# Fitting a minibinder to a helix-turn-helix regulator

Let's begin with a methionine, the very first residue of our target, with its flexible, oily side chain. It sits at the edge of a mostly helical site on a helix-turn-helix transcriptional regulator from Pseudomonadota.

Here is the target: MQTTDFLNQLKAAYGLTSDYQLAKKLSITTSAITNYRSGRSFLNDEMALKVADLLEVDPLIVMACVHAERYSRAGSYEVFNFWADVAERAMSANDKMTHNAA

And here is our starting binder, with 67 residues in three helices: SSPYADNLRARLERNRSKLSPESIAEIEREYAELERLLAVFPPDSPEVRQQVAKTRGTLMAALLRDQ

The two are predicted to dock like this:
Amino acid sequence: MQTTDFLNQLKAAYGLTSDYQLAKKLSITTSAITNYRSGRSFLNDEMALKVADLLEVDPLIVMACVHAERYSRAGSYEVFNFWADVAERAMSANDKMTHNAA
Amino acid sequence: SSPYADNLRARLERNRSKLSPESIAEIEREYAELERLLAVFPPDSPEVRQQVAKTRGTLMAALLRDQ
């Protein structure tokens, strides 16, 4: 998932029909949303934690996905692969724990 | 060839059994677009890097959704 995918999931989860409503939900400006959608900005770690809390998703998944996005656009393949692996493992571990709870 | 494209293919194949047919079709379409861009742009170009990020994001979203 990318930054914009998480924003769209928030809109769906909370029935928001506009980025104006989304900006208010997140307590940020509409300019900040525009920067996320254009790829000029990515969710920082604090915002990733807030987004994860609102979506009820493991914050490691959100943070790792956004870090992978950042490095896929500008940065080393090795760092991209690291964060992509972290995200994938966090998803798999979460699923295994959910299914194996006795 | 692109190590990003190879990495994405490997991740898709590793996780194929966890994904719905609809998610696989979506990811395959985005991977095909990545291959098309690689025929026109260098692997380090903004166009290719942007498509890599998109396709990776779609794969991760599908893994979260489809389980």
């Amino acid at each position: 998932m990318q930054t914009t995918d998480f924003l769209n999931q928030l809109k769906a989860a909370y029935g928001l029909t506009s980025d104006y409503q989304l900006a208010k939900k997140l307590s940020i400006t509409t300019s900040a949303i525009t920067n996320y959608r254009s790829g000029r900005s990515f969710l920082n770690d604090e915002m990733a934690l807030k987004v994860a809390d609102l979506l009820e998703v493991d914050p490691l998944i959100v943070m790792a996905c956004v870090h992978a996005e950042r490095y896929s656009r500008a940065g080393s393949y090795e760092v991209f692969n690291f964060w992509a692996d972290v995200a994938e493992r966090a998803m798999s571990a979460n699923d295994k724990m959910t299914h194996n709870a006795a | 060839s692109s190590p990003y494209a190879d990495n994405l293919r490997a991740r898709l194949e590793r996780n194929r059994s966890k994904l719905s047919p609809e998610s696989i079709a979506e990811i395959e379409r985005e991977y095909a677009e990545l291959e098309r861009l690689l025929a026109v742009f260098p692997p380090d170009s903004p166009e290719v890097r942007q498509q890599v990020a998109k396709t990776r994001g779609t794969l991760m979203a599908a893994l979260l959704r489809d389980q």

Every structure and binding outcome you will meet is a prediction, with no affinity measurement behind it. Each trial edits the best binder so far, which we'll call the parent.

## Trial 1: leucine in place of Tyr4 and Asn7, lysine in place of Arg49, alanine in place of Leu64

This set is computed to be unfavorable, so we keep the starting design. The edits fall on the binder's first and third helices, but neither version settles into a reliable position on the target, leaving no contacts to explain the difference.

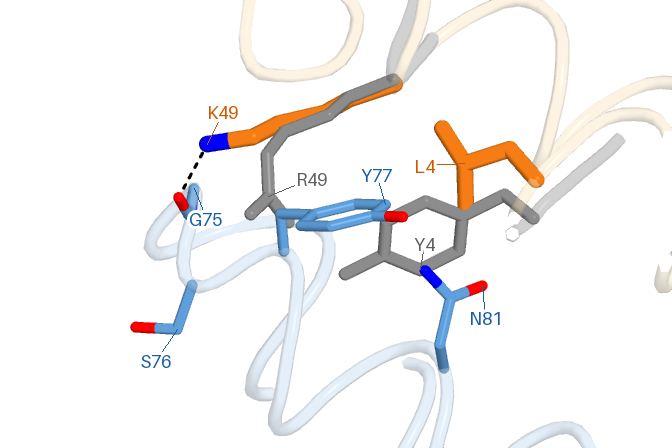
Lysine in place of Arg49 and leucine in place of Tyr4, with the old binder laid onto the new pose, show old side chains in gray, new ones in orange, and target Gly75, Ser76, Tyr77 and Asn81 in blue. Each close-up shows one of several predicted models, with close polar atoms joined by dashes; only those that persist from model to model count as bonds in the text.

## Trial 2: aspartate in place of Gln50, tryptophan in place of Leu64

This pair is predicted to bind far better, and becomes the parent. Now we have a well-defined complex. Trp64, late in the third helix, rests against the target's Met1, Gln9, Val57, Ile61 and Met91, and hydrogen bonds to Gln9. Asp50 only brushes target Arg73.

Tryptophan offers a broad ring for oily neighbors and an NH for a polar one. That makes it the likelier cause, although the edits arrive together.

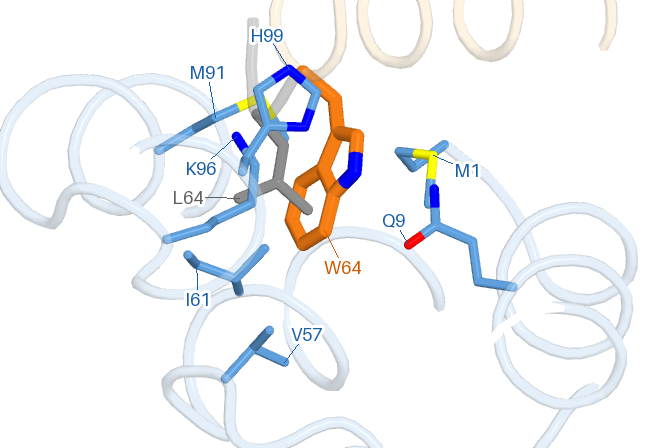
Tryptophan in place of Leu64 is shown with target Met1, Gln9, Val57, Ile61 and Met91.

## Trial 3: methionine in place of Pro3, glutamate in place of Arg49, threonine in place of Asp50, alanine in place of Asp66

The variant comes out far behind in the prediction, with no dependable placement. In the parent, Pro3 leans on target Tyr77, while Arg49 hydrogen bonds to the target backbone at Tyr71, Ser72 and Gly75. Glutamate cannot donate such bonds, which may be the trouble. Asp50 and Asp66 had little or no contact to lose.

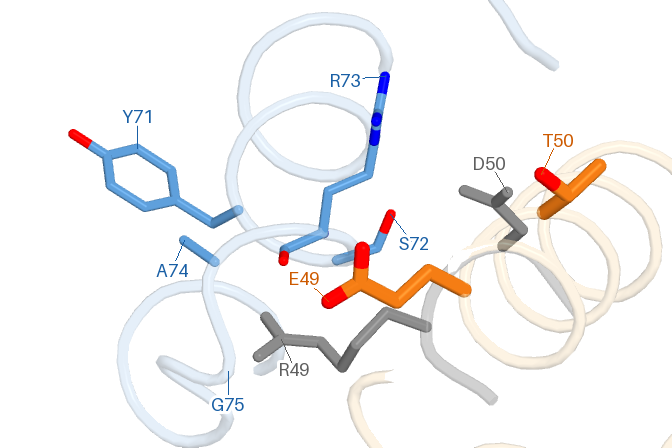
Glutamate in place of Arg49 and threonine in place of Asp50 appear with target residues Tyr71 through Gly75.

## Trial 4: arginine in place of Asn15, valine in place of Leu63

Together these are predicted to be severely damaging, and the binding mode becomes uncertain. The parent's Asn15, on the first helix, hydrogen bonds to target Glu88, and its Leu63 grazes Met91. Arginine beside a glutamate sounds attractive, but it may be too long here, and valine suits a helix less well than leucine. We can't separate those possibilities.

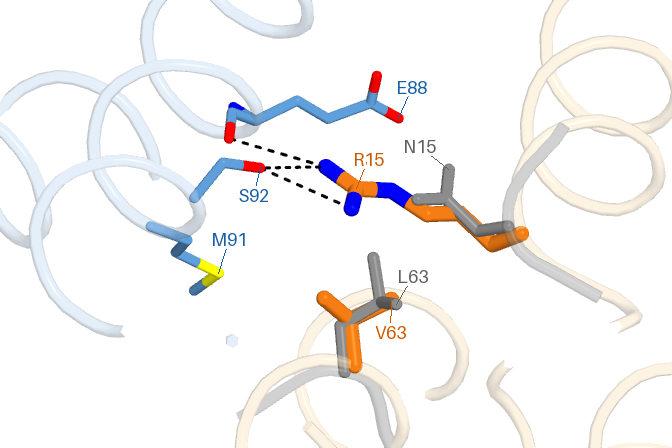
Arginine in place of Asn15 and valine in place of Leu63 are drawn with target Glu88, Met91 and Ser92.

## Trial 5: tyrosine in place of Arg11, isoleucine in place of Arg56, lysine in place of Met60, serine in place of Trp64

The combination is computed to be strongly unfavorable, and no convincing complex forms. Look at what it removes. Arg11 makes salt bridges with target Asp85 and Glu88, which neutral tyrosine cannot replace. Arg56 lies against target Ala68 and Phe80, and Met60 against Met1, Ala87, Glu88 and Met91. Lysine brings charge into that largely oily patch, and serine gives up the tryptophan ring. Any of these could be costly.

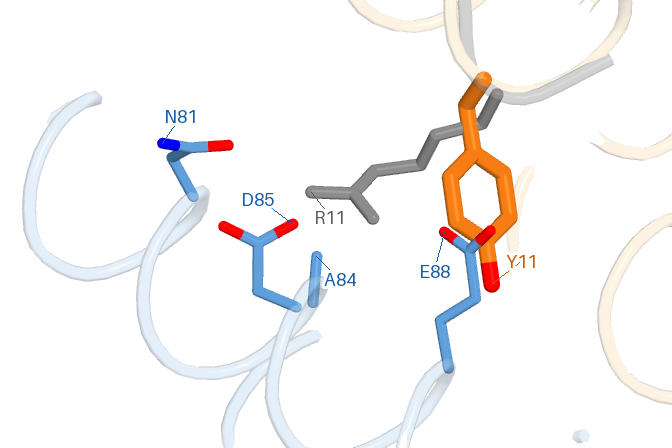
Tyrosine in place of Arg11, laid onto the parent's pose, appears with target Asn81, Ala84, Asp85 and Glu88.

## Trial 6: tyrosine in place of Val52 and Met60, tryptophan in place of Ala61, lysine in place of Arg65

This design is predicted to bind much worse, again without a trustworthy position. In the parent, Val52 meets target Ser72, Met60 is already surrounded, Ala61 skims target Met1 and Asp5, and Arg65 has no lasting partner. Adding three large rings to the third helix plausibly crowds the interface.

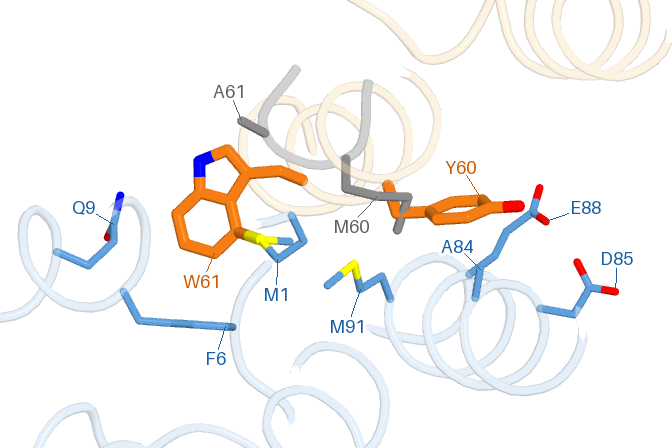
Tyrosine in place of Met60 and tryptophan in place of Ala61 are shown with target Met1, Phe6, Gln9, Glu88 and Met91.

## Trial 7: tyrosine in place of Asn7, leucine in place of Arg14

The prediction puts this first-helix pair far behind the parent. Tyr7 spreads across target Tyr77, Phe80, Asn81 and Ala84 and hydrogen bonds to Asp85, but gives up asparagine's bonds to Tyr77 and Asn81. Leu14 cannot keep arginine's salt bridges to target Asp85 and Glu88, and binder Arg11 loses its hold on Asn81 and Ala84. Extra packing apparently cannot pay for a disrupted polar network.

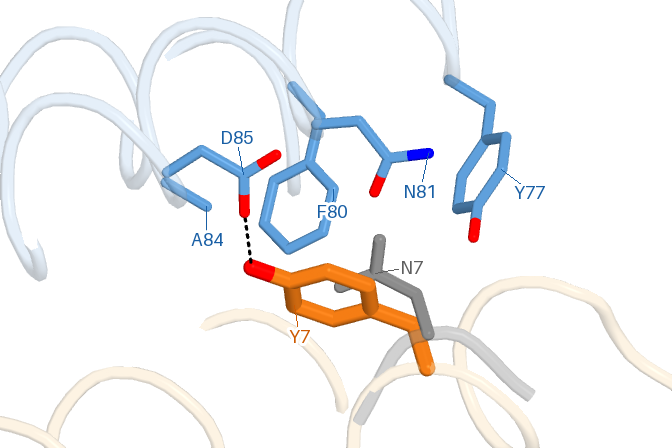
Tyrosine in place of Asn7 is drawn with target Tyr77, Phe80, Asn81, Ala84 and Asp85.

## Trial 8: serine in place of Asn7, arginine in place of Gln67

These edits are computed to be unfavorable. Ser7 keeps the hydrogen bond to target Asn81, but loses the one to Tyr77 and the contact with Phe80, perhaps for lack of reach. At the binder's tail, arginine touches the target as lightly as glutamine did, offering little in return.

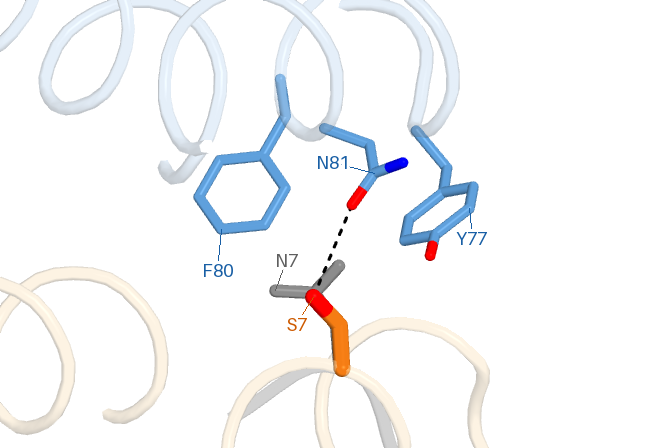
Serine in place of Asn7 appears with target Tyr77, Phe80 and Asn81.

## Trial 9: arginine in place of Lys54, phenylalanine in place of Arg56

This pair is predicted to be highly advantageous, and gives us a new parent. Phe56, midway along the third helix, keeps the old contacts with target Ala68 and Phe80 and adds Ala84. Binder Met60 now reaches target Cys65 too. An uncharged ring should suit this nonpolar surface better than arginine. Arg54 makes only glancing contact with target Gln2, where lysine had no steady partner, so phenylalanine is the more plausible contributor.

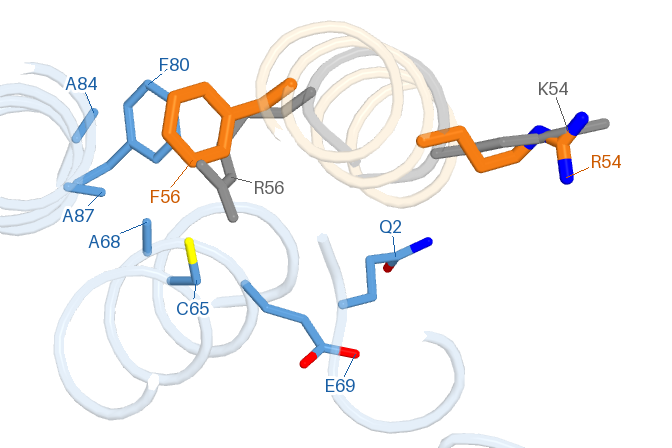
Phenylalanine in place of Arg56 and arginine in place of Lys54 are shown with target Gln2, Ala68, Phe80 and Ala84.

## Trial 10: alanine in place of Gly57, glutamine in place of Met60

Predicted binding is much worse. Ala57 preserves glycine's backbone hydrogen bond with target Met1 and adds packing against Met1 and Gln2. But Gln60 retains only target Met91, letting go of Met1, Cys65, Ala87 and Glu88. A polar amide seems a poor substitute for methionine here, though the alanine may share the blame.

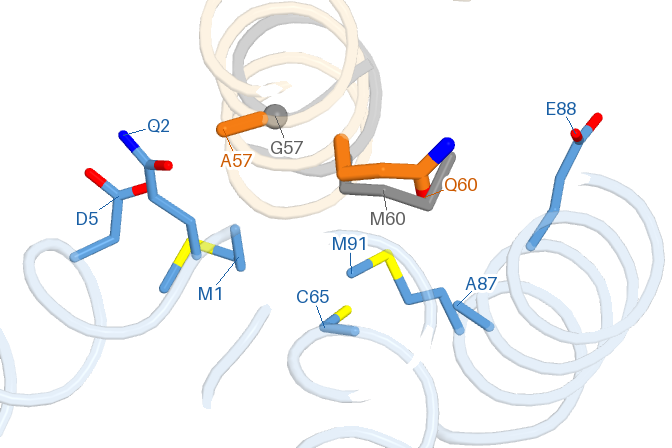
Glutamine in place of Met60 and alanine in place of Gly57 appear with target Met1, Gln2, Cys65, Ala87, Glu88 and Met91.

## Trial 11: glutamate in place of Asp50, threonine in place of Ala53

This pair is predicted to be tolerated, with essentially no change, and the parent stays. In this parent, Asp50 forms a salt bridge with target Arg73, which Glu50 loses. Thr53 keeps alanine's packing on Arg73 and adds hydrogen bonds to Ser72 and Arg73, while binder Arg49 and Val52 stop packing against Ser72. Gains and losses may simply cancel.

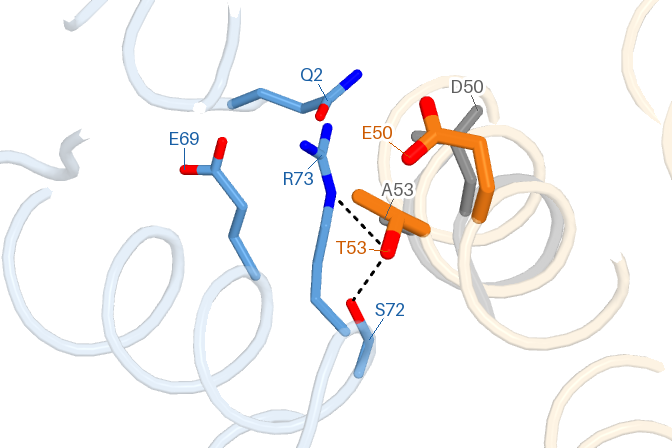
Threonine in place of Ala53 and glutamate in place of Asp50 are drawn with target Ser72 and Arg73.

## Trial 12: proline in place of Arg49, phenylalanine in place of Met60

Here the variant comes out behind in the prediction. Pro49 has no hydrogen bond donor, and arginine's grip on the target backbone shrinks to a light touch on Ser72 and Arg73. Phe60 gains target Ala84 but loses Met1 and Cys65, so a rigid ring may follow this surface less well than methionine.

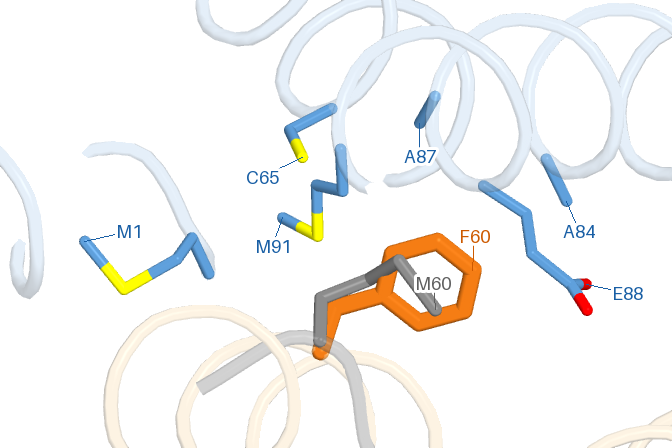
Phenylalanine in place of Met60 is shown with target Met1, Cys65, Ala84, Ala87, Glu88 and Met91.

## Trial 13: methionine in place of Tyr4, phenylalanine in place of Tyr31, leucine in place of Arg49, proline in place of Trp64

The set is computed to be unfavorable. Met4 still lies against target Tyr77 and Phe80, though without tyrosine's bond to the Tyr77 backbone. Position 31, on the second helix, stays out of contact. Leu49 packs against target Arg73 and Gly75 but makes no hydrogen bonds, and Pro64 abandons the tryptophan's pocket for target Asp95. Those last two edits are the likeliest liabilities.

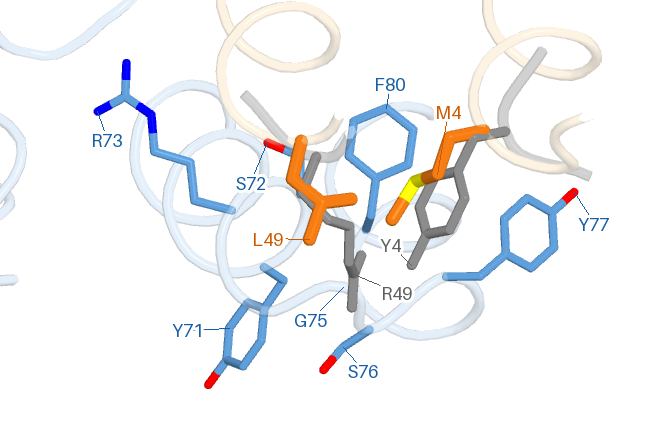
Methionine in place of Tyr4 and leucine in place of Arg49 appear with target Ser72, Arg73, Gly75, Tyr77 and Phe80.

## Trial 14: aspartate in place of Asn7, methionine in place of Arg49, tyrosine in place of Phe56, leucine in place of Ala61

This version is predicted to bind worse. Asp7, Tyr56 and Leu61 all keep their predecessors' partners. Met49, however, holds only target Ser72 and loses the backbone hydrogen bonds. That is the most visible cost, although a new charge at 7 or a hydroxyl at 56 could matter too.

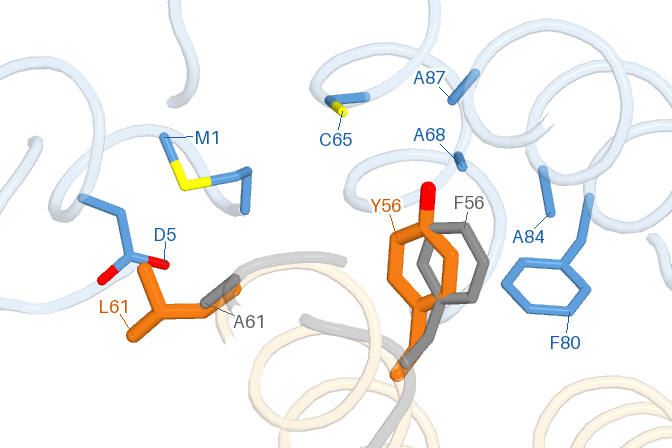
Tyrosine in place of Phe56 and leucine in place of Ala61 are drawn with target Met1, Ala68, Phe80 and Ala84.

## Trial 15: tyrosine in place of Asn7, leucine in place of Trp64

The two are predicted to be very damaging. Leu64 only skims the target's Met1, Val57, Ile61 and Met91, and the bond to Gln9 is gone, suggesting that leucine underfills the pocket. Tyr7 rests on target Asn81 without asparagine's hydrogen bonds, and binder Tyr4 loosens its hold nearby. Both ends of the interface appear to suffer.

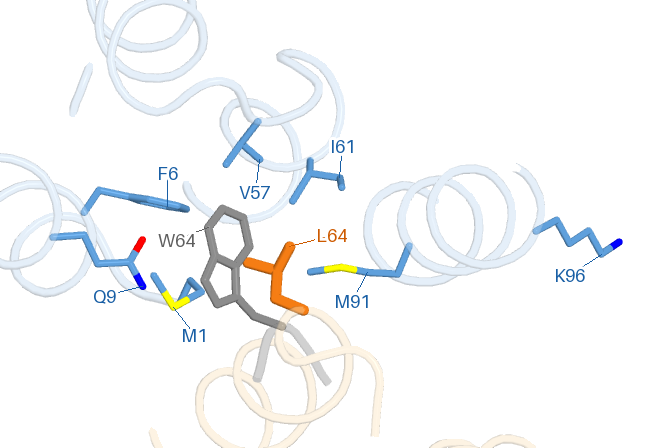
Leucine in place of Trp64 is shown with target Met1, Gln9, Val57, Ile61 and Met91.

## Trial 16: methionine in place of Tyr4, alanine in place of Pro46, asparagine in place of Asp50, glycine in place of Ala62

This set comes out ahead in the prediction and becomes the parent. Met4 keeps the packing against target Tyr77 and Phe80 but drops a backbone hydrogen bond. Asn50 gives up the salt bridge to target Arg73, and positions 46 and 62 have no steady contact before or after.

Elsewhere, binder Pro43 gains a backbone hydrogen bond to target Tyr77 as Pro3 and Asn7 release it, and Arg49 bonds to the Arg73 backbone. The binder may be seating itself differently, but these contacts don't clearly explain the gain.

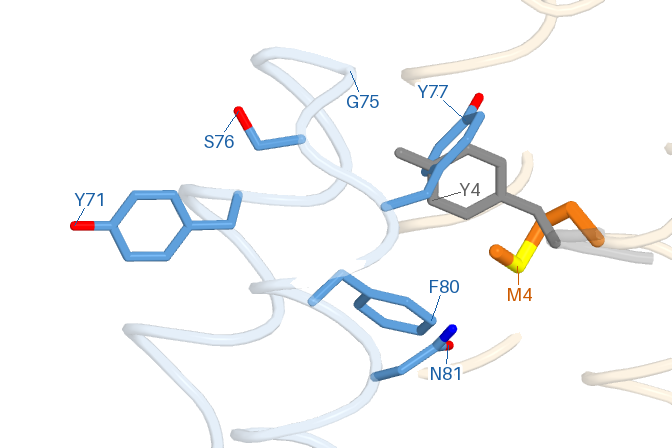
Methionine in place of Tyr4 appears with target Gly75, Ser76, Tyr77, Phe80 and Asn81.

## Trial 17: threonine in place of Arg54, leucine in place of Phe56

The pair is computed to be strongly unfavorable, and the complex is no longer placed with confidence, so the parent stands. Arg54 had only grazed target Gln2, whereas Phe56 covered Ala68, Phe80, Ala84 and Ala87. Leucine is oily too, so the ring's size and flat shape may matter, though we can't exclude an effect of threonine.

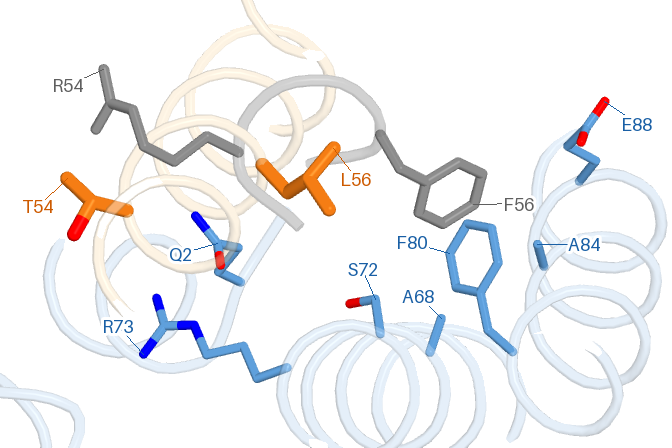
Leucine in place of Phe56 and threonine in place of Arg54, laid onto the parent's pose, are shown with target Gln2, Ala68, Phe80 and Ala84.

## What this target wants

Our best design comes from trial 16, and is predicted to bind far better than the start, with a confidently modelled interface. It carries forward Met4, Ala46, Asn50, Arg54, Phe56, Gly62 and Trp64.

Here is its sequence: SSPMADNLRARLERNRSKLSPESIAEIEREYAELERLLAVFPPDSAEVRNQVARTFGTLMAGLWRDQ

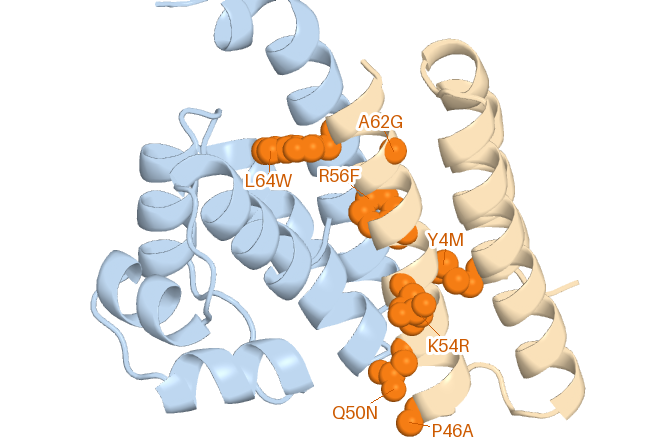
The whole final complex shows the target in pale blue, the binder in pale orange, and side chains that differ from the start as orange spheres.

Because the edits came in groups, take each preference as an inference. On the binder's third helix, the predictions favor phenylalanine at 56 against target Phe80 and its neighboring alanines, flexible methionine at 60, and tryptophan at 64 in the pocket by target Met1, Gln9 and Met91. They also favor arginine at 49, donating hydrogen bonds to the target backbone around Arg73.

On the first helix, they favor a nonpolar contact from position 4 to target Tyr77 and Phe80, asparagines at 7 and 15 for target Asn81 and Glu88, and arginines at 11 and 14 facing Asp85 and Glu88.

The salt bridge from position 50 looks dispensable. What the predictions discourage is shrinking the aromatic anchors, putting polar or bulky side chains at 60, and trading the hydrogen bonds and salt bridges of positions 7, 11, 14 and 49 for packing.